The target was a transposase IS200-like domain-containing protein from a Chitinophagaceae bacterium, possibly one domain of it: MPINLKYQAPLEEGKCYHIFNRAHSKLRLFDHDAQYARFLQKTEEYLTEYLDFYAYTLIPNHFHFFIKVREIDEKIYRPDYISVDHFITEQLRSLFISHTAWTNKKYEVHGGLFSRPFRSVEVEGLDYYKRMMFYIHWNHVHHGMSADIHDHKFSSYHDYLYDVPSMIIKDPVFDWFGGKYNFFEEHKNQKDNYLSFKYSME

The starting binder was a nanobody of 117 residues, numbered sequentially along its chain: EVQLVESGGGLVQPGGSLRLSCVGSGRTFDIISVGWYRQAPGQEPEFLARISRYGYIEYADSVKGRFTISRDLAKSTVYLQMDYLKPEDTAVYYCNARLGRNLEEAWGQGTQVTVSS

Here is the predicted structure of the unmutated complex.
Amino acid sequence: MPINLKYQAPLEEGKCYHIFNRAHSKLRLFDHDAQYARFLQKTEEYLTEYLDFYAYTLIPNHFHFFIKVREIDEKIYRPDYISVDHFITEQLRSLFISHTAWTNKKYEVHGGLFSRPFRSVEVEGLDYYKRMMFYIHWNHVHHGMSADIHDHKFSSYHDYLYDVPSMIIKDPVFDWFGGKYNFFEEHKNQKDNYLSFKYSME
Amino acid sequence: EVQLVESGGGLVQPGGSLRLSCVGSGRTFDIISVGWYRQAPGQEPEFLARISRYGYIEYADSVKGRFTISRDLAKSTVYLQMDYLKPEDTAVYYCNARLGRNLEEAWGQGTQVTVSS
């Protein structure tokens, strides 16, 4: 099968990406709080050494990450992996395999949960960074799960709103918005805009 | 740097209860999970329970149903509630923090639990 390169951008140090994937049409990635919580724990164990996370959301049939690839010492991945892209891709695959295997065993189901390989799209420039933050944090409202941005606890919007330990790297993001107050004000202002907005990335 | 301090150990009769506390300080922002282990003299260390910062909880089969792990994020504290204690639970109890980067771990000094009539 030909690979759609629009959704398979190679992962390169210092660049930012939208990472996403979804369940098969009749399945859900997450049905129970334990699945959400374990997925986030495994995300930290497999990925946060190598990626800065700026945003995430987990909803029943798909997830979204907004990340930056960190500088990675070649000794960490060579000779077993030929590139940073190969190495990070395999860490992501390990996360998805772990989630699938655990879910299948825990809930006595079979087969794959994810409908296709994950997608990666490079995110370039401050305007796109801000739009990606809004897209991810409003995603659960867009999909009809909830009424407002703060209503879903497995969204990084909660991580920004509360001063608790988190995998999210907050300070650079606050700088993009000109400060913490502006960050929240601009997110709130997107309610009407987002509800009239459609993205094809899902 | 992360420091962990356990407390709440002591002498208790069989069938009794204790609540252990693990207070974290320093760079607690780096902690992704906190777990409890115990070690009796001449024995290998035993995993008991772990709670991740996003609320995922695991228990060893040996203590499931008797021990409960919980946390108070405002106090940077993780608790181990131990009920229906048996002489076999006698050990030094350690809390352990796993740090996200490089899978580093931090350990407390331990607290003695003795179950005896």
């Amino acid at each position: 099968m030909p690979i759609n390169l629009k959704y398979q951008a190679p992962l390169e140090e210092g660049k930012c990406y939208h990472i996403f994937n979804r369940a098969h049409s009749k399945l859900r990635l997450f049905d129970h709080d334990a699945q959400y919580a374990r997925f986030l724990q495994k995300t930290e164990e497999y990925l946060t050494e190598y990626l800065d996370f700026y945003a995430y959301t987990l909803i029943p049939n798909h997830f979204h990450f907004f990340i930056k690839v960190r500088e990675i010492d070649e000794k960490i991945y060579r000779p077993d992996y030929i590139s940073v892209d190969h190495f990070i891709t395999e860490q992501l695959r390990s996360l998805f395999i772990s989630h699938t295997a655990w879910t299948n065993k825990k809930y006595e189901v079979h087969g794959g949960l994810f409908s296709r390989p994950f997608r990666s799209v490079e995110v370039e420039g401050l305007d796109y960074y801000k739009r990606m933050m809004f897209y991810i944090h409003w995603n659960h409202v867009h999909h009809g799960m909830s009424a407002d941005i703060h209503d879903h606890k497995f969204s990084s919007y909660h991580d920004y709103l509360y001063d608790v330990p988190s995998m999210i790297i907050k300070d650079p993001v606050f700088d993009w918005f000109g400060g913490k107050y502006n960050f929240f004000e601009e997110h709130k202002n997107q309610k009407d805009n987002y509800l009239s907005f459609k993205y094809s990335m899902e | 740097e992360v420091q962990l301090v356990e407390s709440g150990g002591g002498l208790v009769q069989p069938g009794g209860s204790l609540r252990l506390s693990c207070v974290g300080s320093g760079r607690t922002f780096d902690i992704i999970s906190v777990g409890w282990y115990r070690q009796a003299p001449g024995q290998e260390p035993e995993f008991l329970a772990r709670i991740s910062r996003y609320g995922y909880i695991e228990y060893a089969d040996s203590v499931k149903g008797r021990f409960t792990i919980s946390r108070d994020l405002a106090k940077s504290t993780v608790y181990l509630q131990m009920d229906y204690l048996k002489p076999e639970d006698t050990a030094v109890y350690y809390c352990n923090a796993r740090l996200g980067r490089n899978l580093e771990e931090a350990w407390g000094q331990g607290t003695q639990v003795t179950v005896s009539s």

The site on the target combined a helical surface, including A37, R38, L40, Q41, E44 and W102, with loops around T48 and from P165 to I169. All structures and binding effects described here were computed by a predictive model, and none was measured in a laboratory. Each design was made from the best one so far, the incumbent, and compared with it.

The first design combined F29I and R101D. In CDR1, the binder's F29 had rested on target P165. In CDR3, R101 had hydrogen bonded to the backbone of target T48 and formed a salt bridge with D52, while lying against the like-charged R70. Together the mutations were predicted to destabilize the complex greatly, and no reliable binding arrangement emerged. Losing the ring or placing an acid near target D52 could each have hurt, but the blame could not be divided.

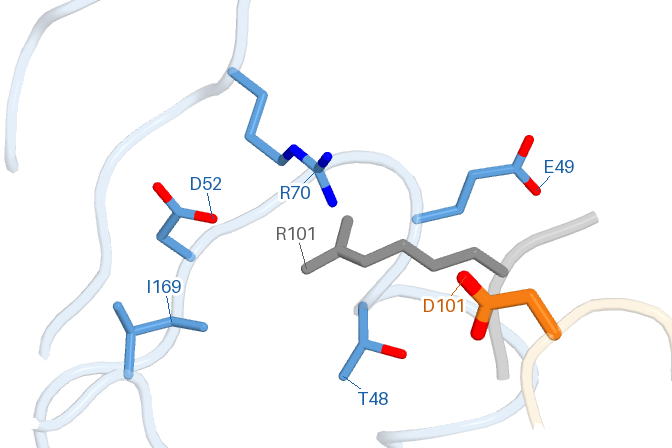
R101D near target T48, E49, D52, R70 and I169, with the old side chain gray, the new one orange and target residues blue, as in all close-ups. Each close-up shows one of several predicted models, with close polar atoms joined by dashes; a bond that most other predictions lack is treated as absent in the text.

Next came Y56R in CDR2. The binder's tyrosine had packed against target A37, R38 and W102 and hydrogen bonded to W102. A large destabilization was predicted, leaving the placement of the nanobody uncertain. Arginine probably suited this patch poorly because it replaced a flat ring with a flexible, positive side chain beside target R38.

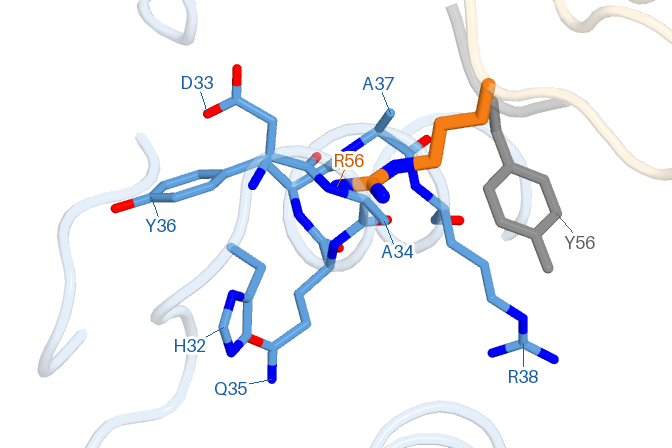
Y56R, laid onto the earlier design's pose, with target residues H32 through R38.

Y56L replaced the same tyrosine with a branched hydrocarbon. This too was predicted to destabilize the complex severely, and the new contacts could not be assigned. Hydrophobicity alone was apparently insufficient, since leucine lacked the tyrosine's reach and flat face, as well as its hydroxyl.

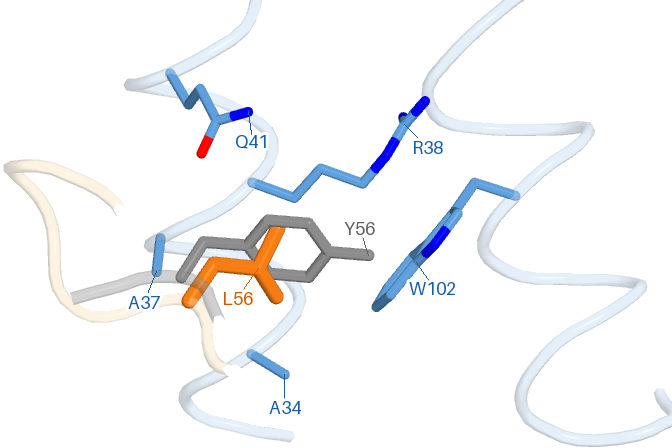
Y56L beside target A34, A37, R38, Q41 and W102.

R101Y changed the CDR3 arginine that had contacted target T48, D52 and R70. The model predicted a less stable complex and offered no trustworthy pose. Tyrosine removed the like charge near R70, but it also gave up the salt bridge to D52, which may have been the greater cost.

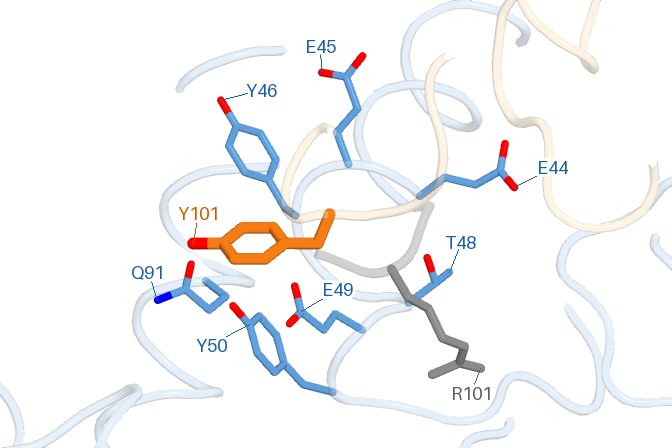
R101Y, laid onto the earlier design's pose, near target E44, E45, T48 and E49.

With Y56N, a small amide replaced the ring that had lain against target A37, R38 and W102. Predicted stability fell sharply, and the binder found no well-defined position. Asparagine could form hydrogen bonds in principle, but it was probably too short and polar to cover this surface.

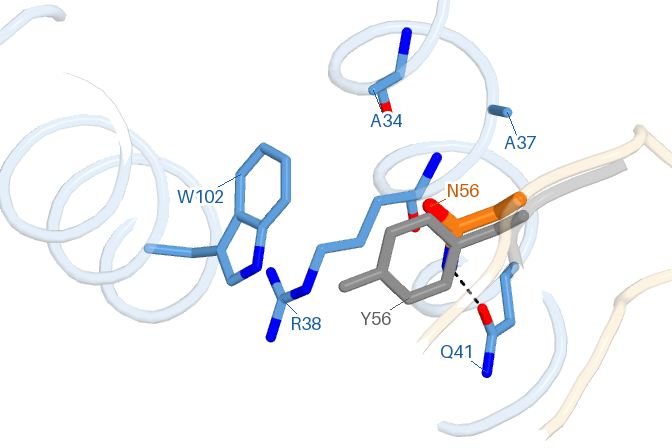
Y56N with target A34, A37, R38, Q41 and W102.

The mutation I32F altered a CDR1 isoleucine that had packed against target E44. It was predicted to destabilize the complex strongly. Without a dependable structure the cause remained uncertain, although a bulky ring may have crowded E44, which the binder's R53 and Y54 also touched.

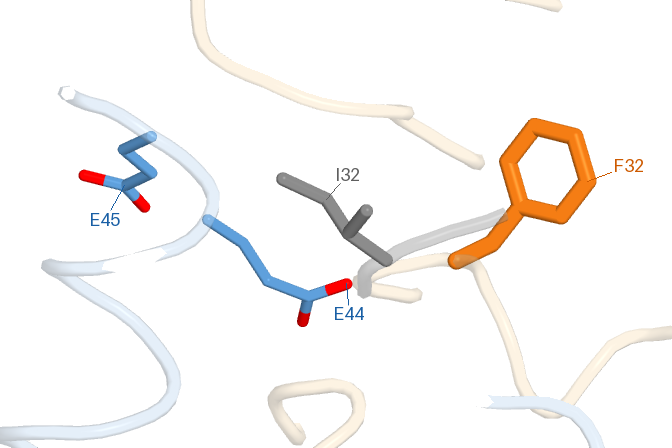
I32F, laid onto the earlier design's pose, near target E44 and E45.

Y54R changed a CDR2 tyrosine that had packed on target L40 and E44 and hydrogen bonded to S166 and the backbone of M167. The predicted result was a far less stable complex, with no convincing docked arrangement. Despite the acidic residues nearby, a positive charge apparently could not replace a rigid ring that held its hydroxyl toward the target loop.

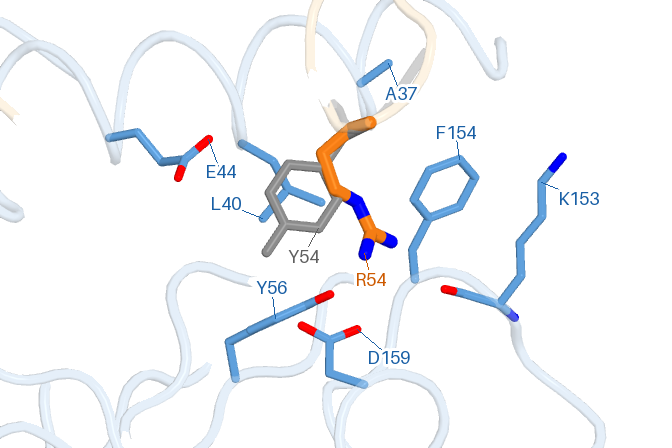
Y54R, laid onto the earlier design's pose, near target L40, E44, F154 and D159.

In I32H, histidine took the place of the isoleucine against target E44. Destabilization was predicted, though less than with phenylalanine, and the pose was again unreliable. Both results suggested that a compact aliphatic side chain fitted here better than a ring.

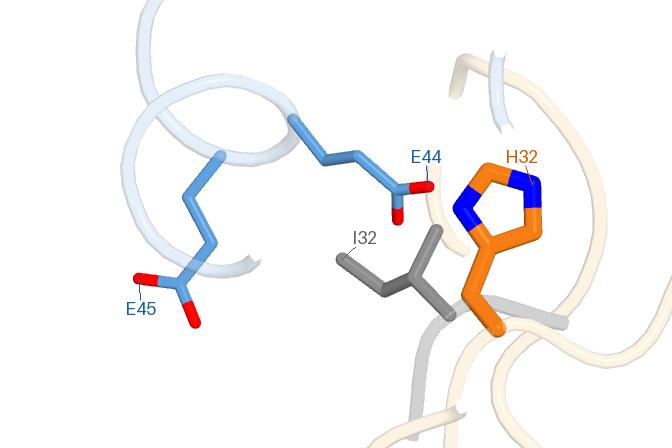
I32H beside target E44 and E45.

Y56F removed only the hydroxyl from the binder tyrosine that had packed on target A37, R38 and W102 and hydrogen bonded to W102. This mutation was predicted to stabilize the complex, and the design became the incumbent. Phenylalanine kept the packing against those residues without the hydrogen bond. Taken with the arginine, leucine and asparagine results, this pointed to the ring as the useful feature. The hydroxyl may have cost more to strip of water than its bond repaid.

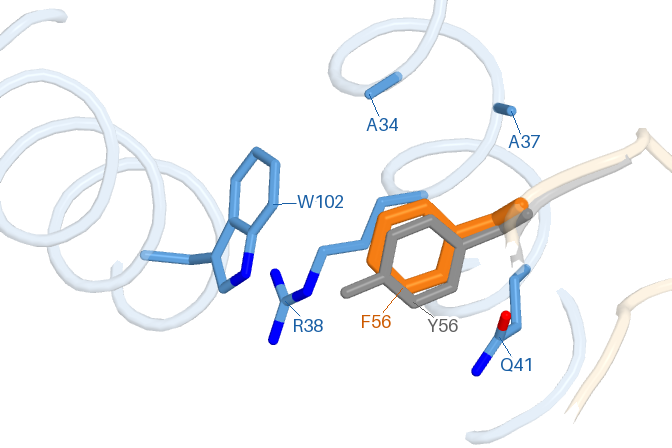
Y56F against target A34, A37, R38, Q41 and W102.

Y54S was then made in that background, where the binder's Y54 had packed on target L40 and E44 and hydrogen bonded to D159 and the backbone of M167. The complex was predicted to lose stability. Serine touched target A37 and L40 and hydrogen bonded to the helix at A37 and Q41, but no longer reached D159 or M167. The binder's R53 also lost its packing on P165 and its bond to the S166 backbone. Tyrosine therefore seemed to bridge helix and loop in a way that serine could not.

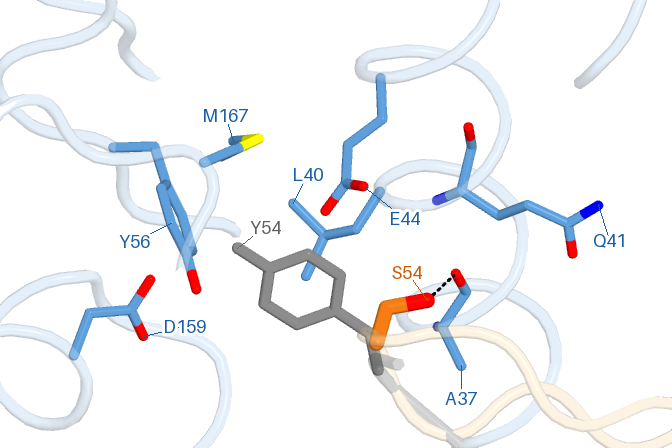
Y54S among target A37, L40, Q41, E44, D159 and M167.

F29W and N102G were introduced together. The binder's F29 had lain on target P165, while its N102 in CDR3 had only grazed E49. The pair was predicted to stabilize the complex, and both mutations were carried forward. Tryptophan spread across target D163, V164 and P165, and glycine remained in marginal contact with E49. The broader ring offered a plausible explanation, but glycine could also have eased the shape of CDR3, and neither mutation was tested alone.

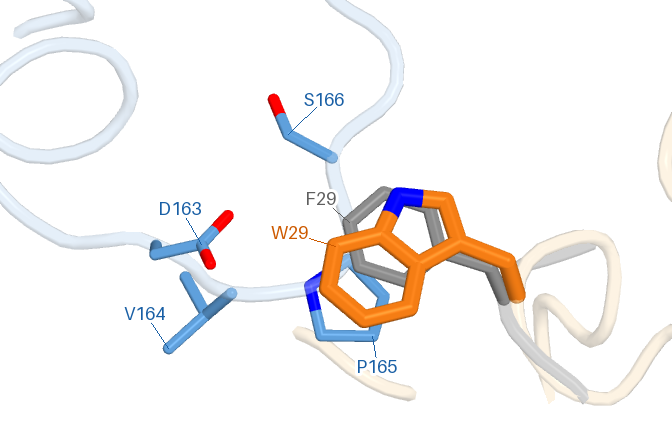
F29W beside target D163, V164, P165 and S166.

R53H replaced the CDR2 arginine that had formed a salt bridge with target E44 and packed on P165 and S166. A steep loss of stability was predicted, and the interface could no longer be modelled with confidence. Histidine, shorter and mostly neutral, was probably unable to pair with E44 while also reaching the loop.

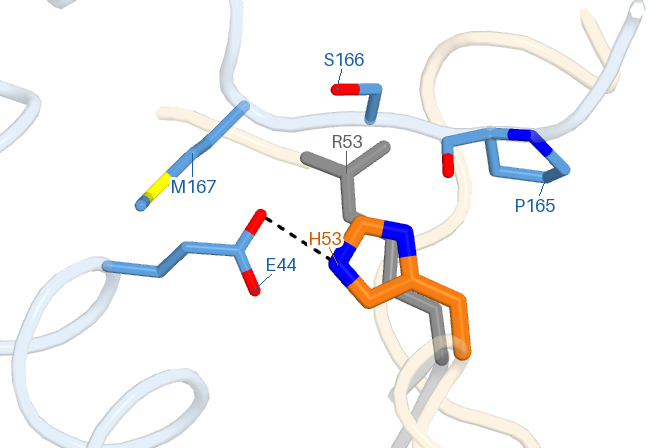
R53H with target E44, P165, S166 and M167.

S52A removed the hydroxyl from a CDR2 serine that had sat against target Q41. The prediction was a more stable complex, making this design the incumbent. Alanine kept the same contact. Since serine had shown no hydrogen bond to the target, a methyl group may have filled the space without burying an unpaired polar group.

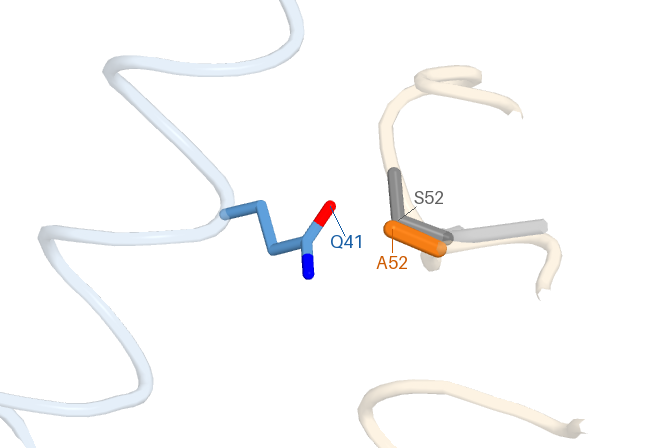
S52A next to target Q41.

E104G changed a CDR3 glutamate that had made no consistent contact with the target. It was predicted to stabilize the complex and was retained. Glycine made no steady contact either, but the binder's R101 gained packing and a backbone hydrogen bond with target T48. Meanwhile, R53 lost its packing on E44, and G102 lost a backbone bond to E49. The benefit was presumably indirect, perhaps from a rearranged CDR3 or less negative charge near an acidic surface, and the contacts did not settle which.

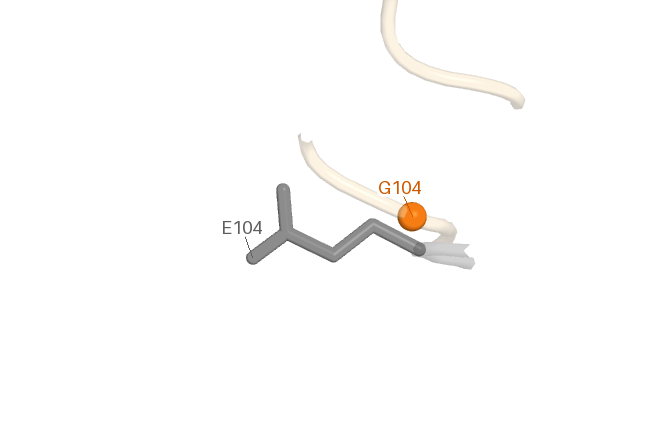
E104G, with no target residue close enough to be drawn.

F56L replaced the binder phenylalanine that now covered target A34, A37, R38 and W102. Leucine was predicted to destabilize the complex, so the incumbent stood. It still touched A34 and R38 but lost A37 and W102, and the binder's W29 lost contact with P165. As with Y56L, leucine seemed unable to cover the surface that a ring could.

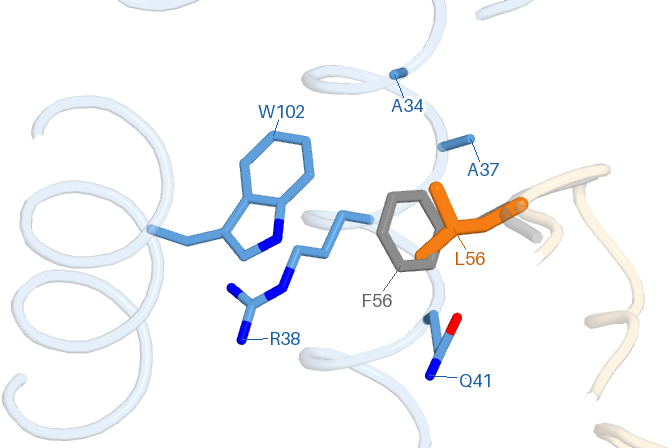
F56L near target A34, A37, R38, Q41 and W102.

The best design overall carried F29W, S52A, Y56F, N102G and E104G. It was predicted to form a far more stable complex than the starting nanobody, with a confidently modelled interface, and had this sequence: EVQLVESGGGLVQPGGSLRLSCVGSGRTWDIISVGWYRQAPGQEPEFLARIARYGFIEYADSVKGRFTISRDLAKSTVYLQMDYLKPEDTAVYYCNARLGRGLGEAWGQGTQVTVSS

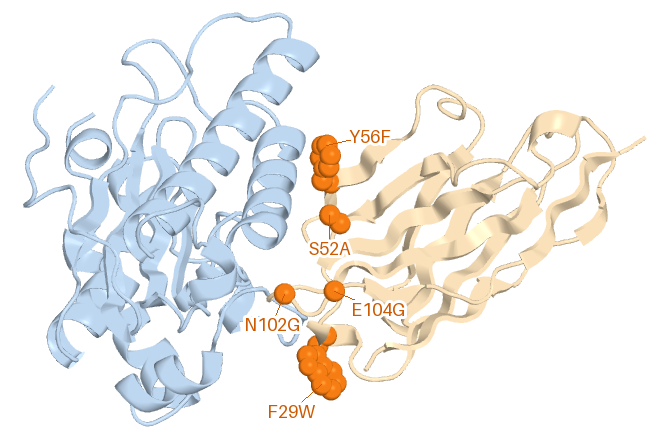
The whole final complex, with the target pale blue, the binder pale orange and side chains that differ from the start shown as orange spheres.

For this target, the predictions favored an interface built around CDR2. Binder position 56 did best with phenylalanine over target A34, A37, R38 and W102, and position 52 with alanine against Q41. Position 54 favored tyrosine, which packed on L40 and E44 while hydrogen bonding to D159, S166 and the M167 backbone. Position 53 favored arginine, linking E44 to P165 and S166.

Around that core, the preferred binder had a compact isoleucine at 32 and arginine at 101, which ended up against target T48, M167 and I169. Its R98 formed a salt bridge with E45 but was never varied. Glycine was favored at 104, whereas tryptophan at 29 and glycine at 102 were supported only as a pair. The predictions argued against non-aromatic residues at 54 or 56, rings at 32, and giving up the arginines at 53 and 101.